The target was a DUF3467 domain-containing protein from an Anaerolineae bacterium.

Target sequence: MKSTTKSRPVCSYNFKIPSDPVAIIDMVRPMIVDAGGIVTGENTNLLFSIPTVVGQFDGACKVLEPTVVNLTVTNKPEIVSCKMIQKQLTVYITEAVKMYNKQSKTSLASNGAADTDTVAEGETGDG

Starting minibinder sequence: NIKRRLRRIFRRLMRRVSGKASRSQKRQLRRTFRKVMRLKHSARALRFEFRLGMQFLADYQGLDVDVVAIEEEVEEEEEEEEEEN

Backbone model:
């Protein structure tokens, strides 16, 4: 059949991240590497390859505007649909934005929390 | 300690799907969970693999379950336990 497919995306998404998409991506890079993935390129235009227990995800992430990020998937497990990926991306991006807002903006008047050094304790897994 | 939390979440997930999932579907869920538990990853990476793997497999199987919601329930319970203890 058609064999001229050259890394065209299987799924494509645009996300509006009003806070700071470059910073959000910077937070996500080590998480991808920690999970055994590979990330190459800049925070404004990166490629990722992530092995998971359900299969391999490959794609690209580009910052199109100060508040818009385009994410494309070029390879995904057969059992995973684009809708399923979109759902999970929304969950993870929402969490990352919350973490970024909590970390970078402390409401000194309302909660004096020592945020990043104590709240990021989830990373220590505390033992 | 992350693996203990993941086991707690997985048990709750299995209870939540017990009446919906076939024996074969439950077996696949257990296999995938064991694959996650054998990974040598940080706590954050293990939670990522668990959440993605369980949710994608459950969705593929047609099970109406929200792994993130179950995770949040367990986290709230553990926070309450820590405040008490």
């Amino acid at each position: 059949m058609k064999s001229t497919t050259k890394s065209r995306p299987v799924c494509s998404y645009n996300f509006k991240i009003p806070s700071d998409p470059v910073a959000i991506i910077d937070m996500v890079r080590p998480m991808i590497v920690d999970a055994g993935g590979i990330v190459t390129g800049e925070n404004t235009n990166l490629l990722f390859s992530i092995p998971t227990v359900v299969g391999q995800f490959d794609g690209a992430c580009k910052v199109l505007e100060p508040t818009v990020v385009n994410l494309t998937v070029t390879n995904k497990p057969e059992i995973v649909s684009c809708k399923m990926i979109q759902k999970q991306l929304t969950v993870y991006i929402t969490e990352a934005v919350k973490m970024y807002n909590k970390q970078s903006k402390t409401s000194l008047a309302s909660n004096g929390a020592a945020d990043t050094d104590t709240v990021a304790e989830g990373e220590t897994g505390d033992g | 300690n992350i693996k203990r939390r993941l086991r707690r979440i997985f048990r709750r997930l299995m209870r939540r799907v017990s009446g919906k999932a076939s024996r074969s579907q439950k077996r696949q869920l257990r296999r995938t969970f064991r694959k996650v538990m054998r990974l040598k990853h940080s706590a954050r990476a293990l939670r990522f693999e668990f959440r993605l793997g369980m949710q994608f497999l459950a969705d593929y199987q047609g099970l109406d379950v929200d792994v993130v919601a179950i995770e949040e329930e367990v986290e709230e319970e553990e926070e309450e336990e820590e405040e008490e203890n």

Every structure and outcome described here was computed, and none was confirmed by experiment.

## Variant 1: p.Asp59Asn

The substitution p.Asp59Asn, in the binder's third helix, was expected to weaken binding. Aspartate and asparagine both rested against the target's Met84, so packing did not explain the decline. The two are similar in shape, but asparagine is uncharged, and an attraction to the target's nearby Lys87 may have been lost. Asp59 was retained.

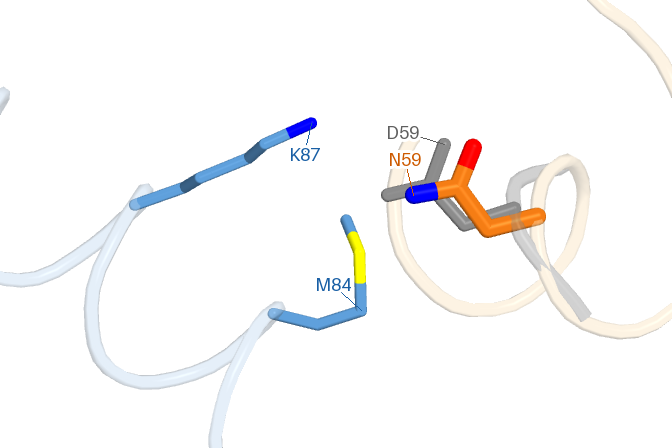
The p.Asp59Asn substitution near the target's Met84 and Lys87, with the old side chain in gray, the new one in orange and target residues in blue. Throughout, dashed lines are the polar contacts of just the one model drawn; some don't hold up in repeat predictions, and the text doesn't count them.

## Variant 2: p.Val68His

When p.Val68His was introduced into the best design so far, predicted binding held steady. In the binder's fourth helix, valine had only grazed the target's Val91, and histidine only grazed the target's Glu95. Such marginal contacts probably contributed little either way, and the substitution was not kept.

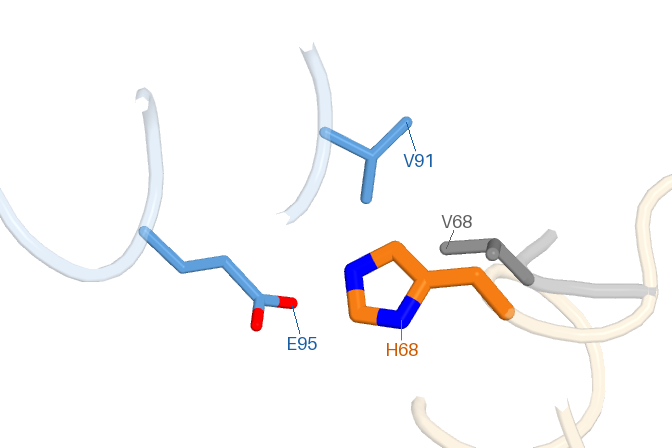
The p.Val68His substitution beside the target's Val91 and Glu95.

## Variant 3: p.Leu52Asp

The p.Leu52Asp change was neutral for predicted binding. Leucine, in the third helix, had packed against the target's Gln88 and Tyr92. Aspartate formed hydrogen bonds to both and still leaned on the tyrosine. Elsewhere, binder Phe48 gained contact with target Met31, while binder Phe56 lost target Ile85. The polar groups of glutamine and tyrosine apparently let hydrogen bonding stand in for hydrophobic packing. Leu52 stayed.

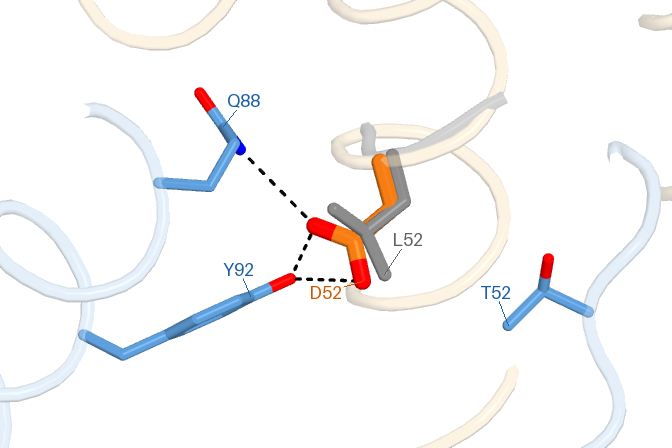
The p.Leu52Asp substitution among the target's Thr52, Gln88 and Tyr92.

## Variant 4: p.Phe56Tyr

The substitution p.Phe56Tyr was expected to weaken binding greatly. From the third helix, phenylalanine had nestled among the target's Val54, Phe57, Val80, Met84, Ile85 and Gln88. Tyrosine kept these contacts except for Ile85, and binder Arg51 came away from target Tyr92. Tyrosine adds only a hydroxyl, but burying that group without a hydrogen-bond partner is costly, and this largely hydrophobic pocket probably accommodated it poorly. Phe56 was retained.

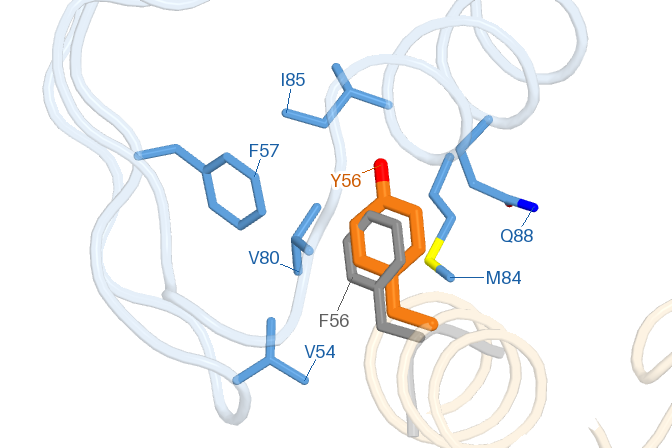
The p.Phe56Tyr substitution among the target's Val54, Phe57, Val80, Met84, Ile85 and Gln88.

## Variant 5: p.Gln61Phe

With p.Gln61Phe in the best design so far, modelled binding was about the same. Neither side chain at this third-helix position made lasting contact with the target, so the aromatic ring had no target surface to cover. Binder Arg51 again lost contact with target Tyr92, this time at no evident cost. The substitution was dropped.

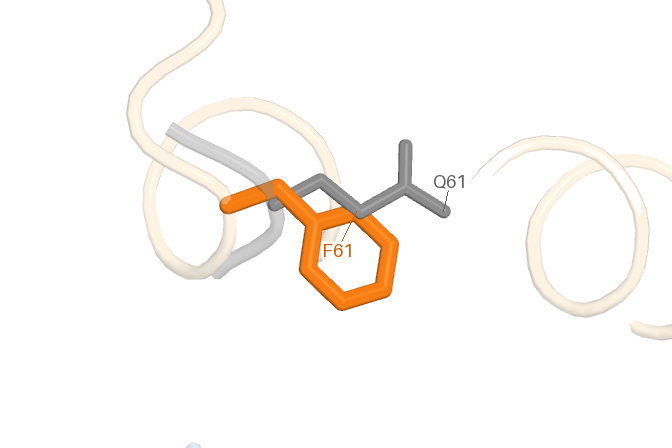
The p.Gln61Phe substitution, with no target residue close enough to be drawn.

## Variant 6: p.Arg51Gln

The p.Arg51Gln change made little difference to predicted binding. Glutamine lay against the target's Tyr92 as arginine had, and His41, in a binder loop, gained a hydrogen bond to the backbone of target Ala35. The positive charge at this third-helix position seemed dispensable, but removing it brought no benefit, so Arg51 remained.

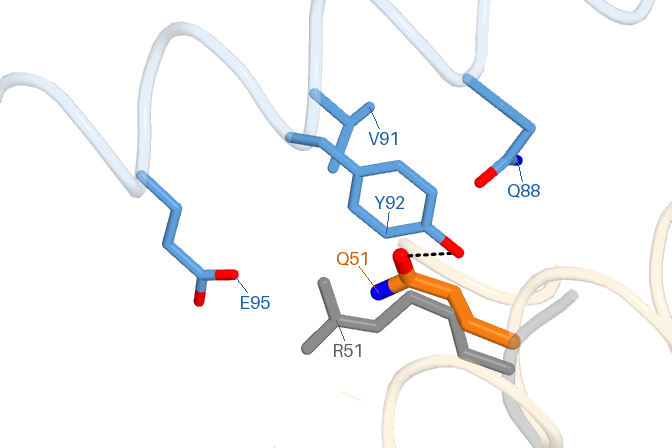
The p.Arg51Gln substitution near the target's Gln88, Val91, Tyr92 and Glu95.

## Variant 7: p.Leu52Arg

The substitution p.Leu52Arg was expected to weaken binding. Arginine gave up leucine's contacts with the target's Gln88 and Tyr92 and lay against the target's Thr52 instead, while binder Glu49 picked up packing against target Val53. Since aspartate had been tolerated, polarity alone was an unlikely cause. Arginine's length or positive charge more plausibly made it a poor fit, and Leu52 was kept.

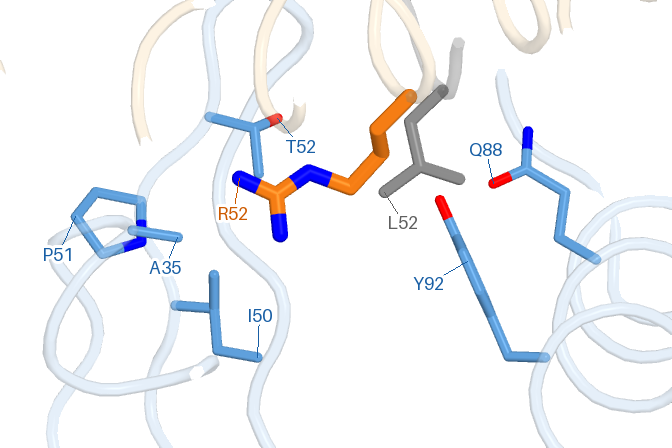
The p.Leu52Arg substitution among the target's Ala35, Ile50, Pro51, Thr52, Gln88 and Tyr92.

## Variant 8: p.Phe48Tyr

When p.Phe48Tyr was introduced into the third helix, predicted binding held steady. Phenylalanine had packed against the target's Ala35 and Tyr92. Tyrosine packed against the target's Met31 and Tyr92, and took part in hydrogen bonds with Glu95 and, through a backbone group, with Tyr92. Binder Arg51 lost its Tyr92 contact. In contrast to position 56, polar partners were available here, though they may only have repaid the cost of taking the hydroxyl out of water. Phe48 stayed.

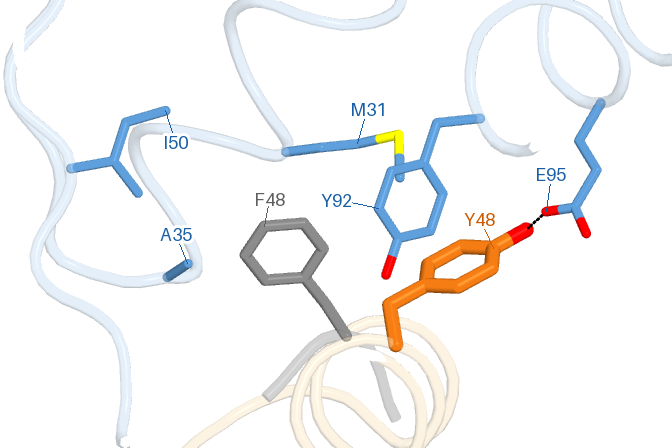
The p.Phe48Tyr substitution among the target's Met31, Ala35, Ile50, Tyr92 and Glu95.

## Variant 9: p.Glu49Gly

The p.Glu49Gly change hurt predicted binding severely. Glutamate, in the third helix, had rested on the target's Thr52 and formed a hydrogen bond to the backbone of target Val53. With glycine, the binder could not be placed reliably, so no new contacts could be described. Removing the side chain probably took away an anchor, and glycine's flexibility may also have loosened the helix. The substitution was rejected.

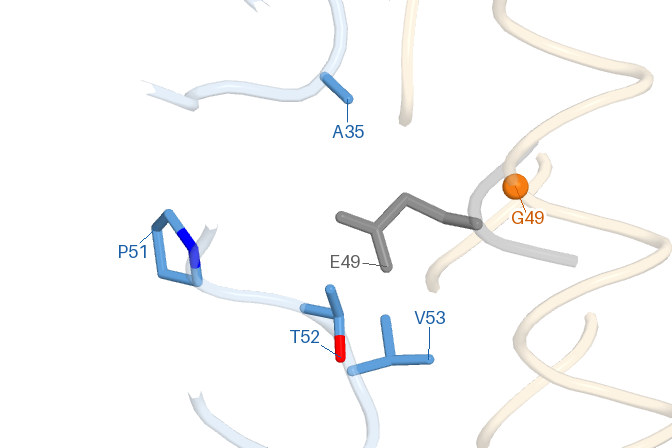
The p.Glu49Gly substitution near the target's Ala35, Pro51, Thr52 and Val53.

## Variant 10: p.Val68Leu

The substitution p.Val68Leu was expected to leave binding as it was. The longer leucine brushed the target's Glu95 as well as Val91, but settled against neither. Together with the histidine result, this suggested that binder position 68 lay too far toward the edge of the interface to matter much. Val68 remained.

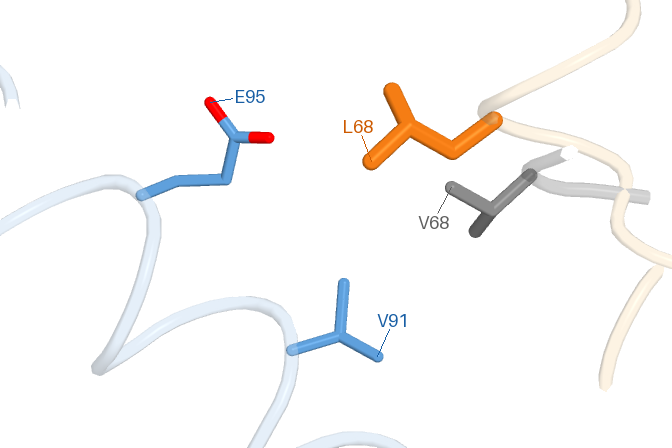
The p.Val68Leu substitution beside the target's Val91 and Glu95.

## Variant 11: p.Glu49Gln

When p.Glu49Gln was introduced into the best design so far, predicted binding improved. Glutamine preserved the packing on target Thr52 and the hydrogen bond to the backbone of target Val53, and added one to the backbone of target Pro51. A charged glutamate can only accept hydrogen bonds, whereas glutamine's amide can also donate them to backbone carbonyls. That ability probably suited this stretch of target backbone, which glycine had no side chain to reach. This variant became the best design so far.

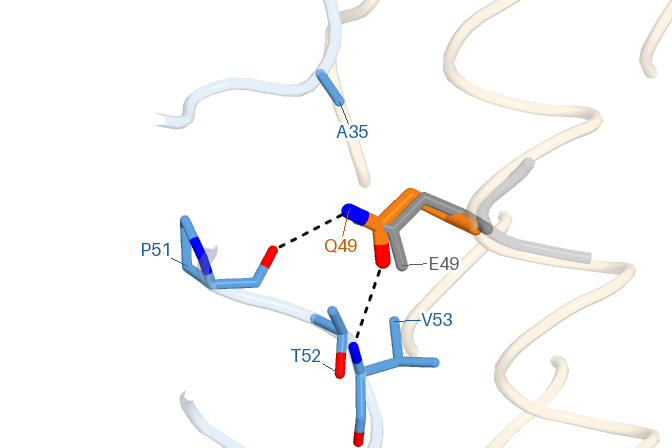
The p.Glu49Gln substitution near the target's Ala35, Pro51, Thr52 and Val53.

## Variant 12: p.Leu52Val

The p.Leu52Val change was neutral for predicted binding. In the design now carrying Gln49, leucine packed against the target's Thr52 and Gln88, and the shorter valine reached only Thr52. Arginine had also contacted only that threonine yet fared worse, which suggested that its size or charge mattered more than the contacts it lost. Valine was not adopted.

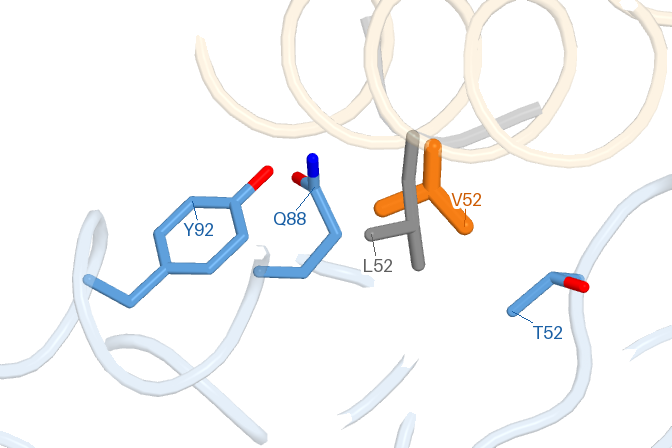
The p.Leu52Val substitution among the target's Thr52, Gln88 and Tyr92.

## Variant 13: p.Arg51Glu

The substitution p.Arg51Glu was expected to leave binding about the same. Arginine had only skimmed the target's Tyr92 and Glu95, and glutamate skimmed Tyr92 alone. Binder Leu52 also lost contact with target Gln88. That even a charge reversal near Glu95 was tolerated suggested a loosely held side chain, largely exposed to water. Arg51 stayed.

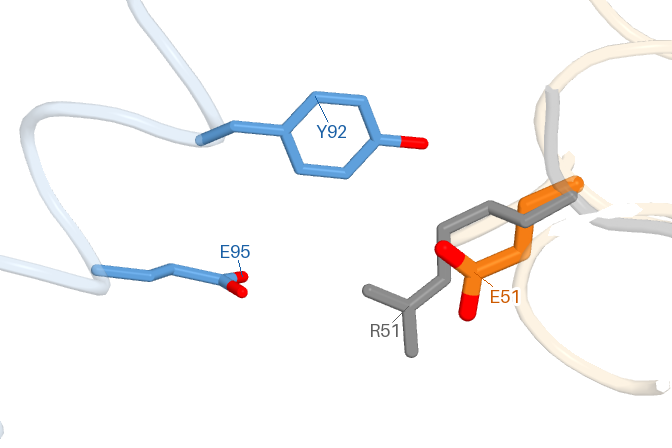
The p.Arg51Glu substitution beside the target's Tyr92 and Glu95.

## Variant 14: p.Ala45Gly

With p.Ala45Gly introduced into the third helix, modelled binding improved. Alanine had pressed against the target's Asp34 and Ala35, which glycine only lightly touched. Meanwhile, target Asp34 lost its hydrogen bond with binder Ser42 and formed a salt bridge with binder Arg44. Glycine usually destabilizes a helix, but removing the methyl group may have let the two proteins settle together more favorably. This variant, carrying both Gly45 and Gln49, became the best design so far.

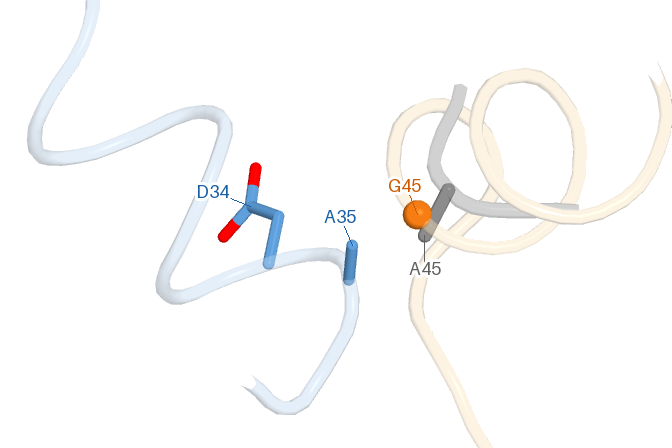
The p.Ala45Gly substitution facing the target's Asp34 and Ala35.

## Variant 15: p.Arg51Gln

The p.Arg51Gln change, now made alongside Gly45 and Gln49, was neutral for predicted binding. In this setting arginine formed a salt bridge with the target's Glu95, whereas glutamine merely grazed the target's Gln88 and Tyr92. Exposed salt bridges often contribute little because water competes for both charges, which may explain why this one could be spared. Arg51 was left in place.

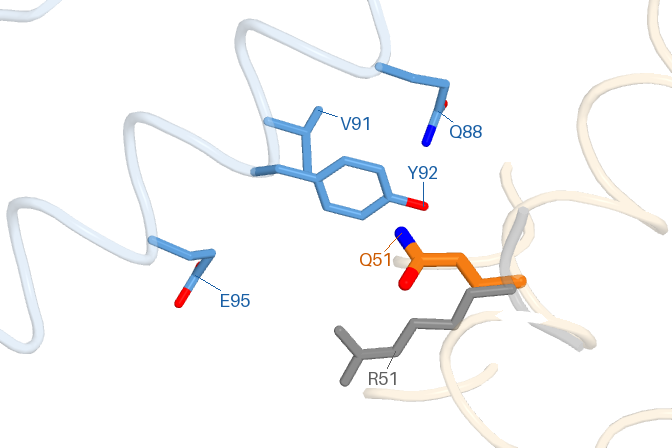
The p.Arg51Gln substitution near the target's Gln88, Val91, Tyr92 and Glu95.

## Variant 16: p.Leu52Thr

The substitution p.Leu52Thr was expected to leave binding unchanged. Leucine, which in this design packed against the target's Gln88 and Tyr92, gave way to a threonine that formed a hydrogen bond with Tyr92. Like aspartate and valine, threonine is compact, so the result fitted a site that accepted modestly sized side chains whether polar or not. Leu52 was retained.

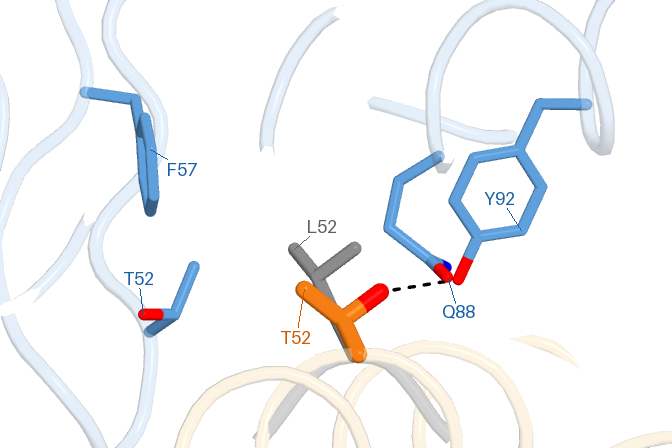
The p.Leu52Thr substitution among the target's Thr52, Phe57, Gln88 and Tyr92.

## Variant 17: p.Gly45Tyr

When p.Gly45Tyr was introduced into the best design so far, predicted binding declined sharply. Where glycine had just brushed the target's Asp34 and Ala35, tyrosine packed against its Ala35 and Gly36. However, binder His41 lost both its packing and its hydrogen bond with target Ala35, and binder Arg44 lost contact with target Met31. The ring probably acted as a wedge, consistent with a tight spot where even alanine had been less favorable than glycine. Gly45 was kept.

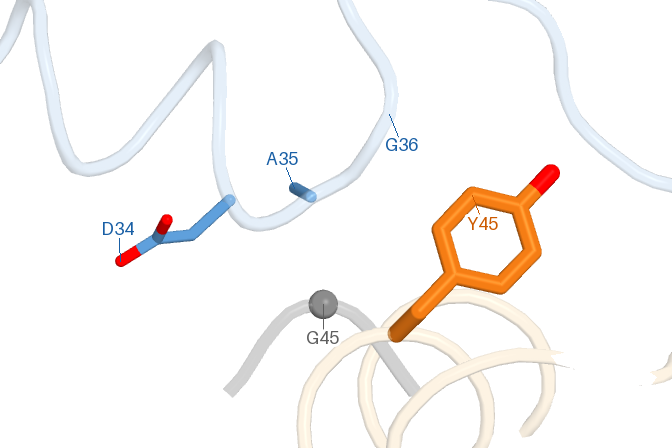
The p.Gly45Tyr substitution facing the target's Asp34, Ala35 and Gly36.

## Variant 18: p.Glu72Gln

The p.Glu72Gln change had no clear effect on predicted binding. Neither residue at this fourth-helix position kept in contact with the target. The same exchange had helped at position 49, but here the amide had no target backbone to engage. It was not carried forward.

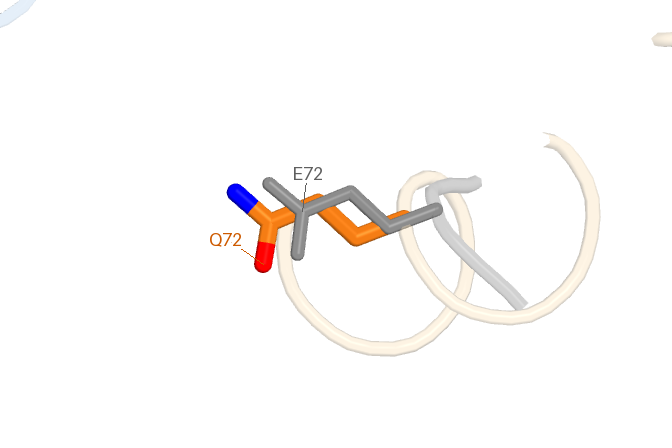
The p.Glu72Gln substitution, with no target residue close enough to be drawn.

## The resulting design

The best design overall was variant 14, which combined p.Ala45Gly and p.Glu49Gln. It was predicted to bind far better than the starting design, and its interface was modelled with confidence.

Final sequence: NIKRRLRRIFRRLMRRVSGKASRSQKRQLRRTFRKVMRLKHSARGLRFQFRLGMQFLADYQGLDVDVVAIEEEVEEEEEEEEEEN

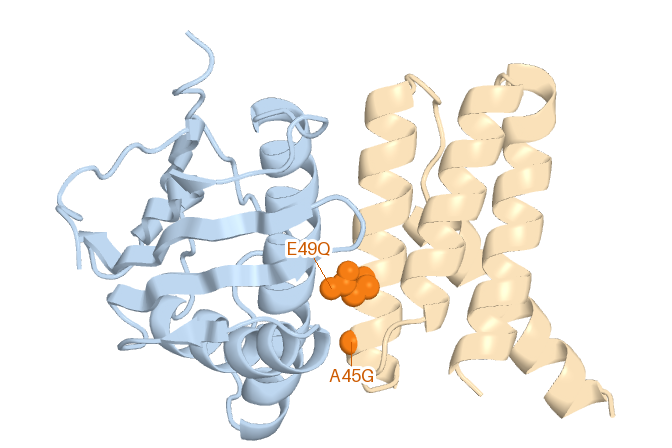
The final complex, with the target in pale blue, the binder in pale orange and the positions changed from the start as orange spheres.

## What the predictions favored

The binder's third helix carried most of the interface. At position 56, the predictions favored phenylalanine, without an added hydroxyl, in the pocket lined by the target's Val54, Phe57, Val80, Met84, Ile85 and Gln88. At position 49 they favored glutamine, whose final hydrogen bonds reached the backbone of the target's Ala35, Pro51 and Val53. Position 45, opposite the target's Asp34 and Ala35, did best with glycine. At position 59, aspartate was preferred to asparagine, and it ended in a salt bridge with target Lys87.

Binder position 48 accepted either aromatic residue tried, and position 52 accepted small or medium side chains of varied polarity. Positions 51, 61, 68 and 72 were indifferent to the substitutions tested. Other contacts were present but never directly probed: binder Thr32, Lys35 and Val36 against target Val53, and binder His41, Arg44, Gln55 and Tyr60 against target Ala35, Met31 and Asp34, Gln88, and Ile79, respectively.

The predictions argued against arginine at binder position 52 and losing the negative charge at 59, and most strongly against a bulky ring at 45, removing the side chain at 49, or placing a hydroxyl in the pocket around 56.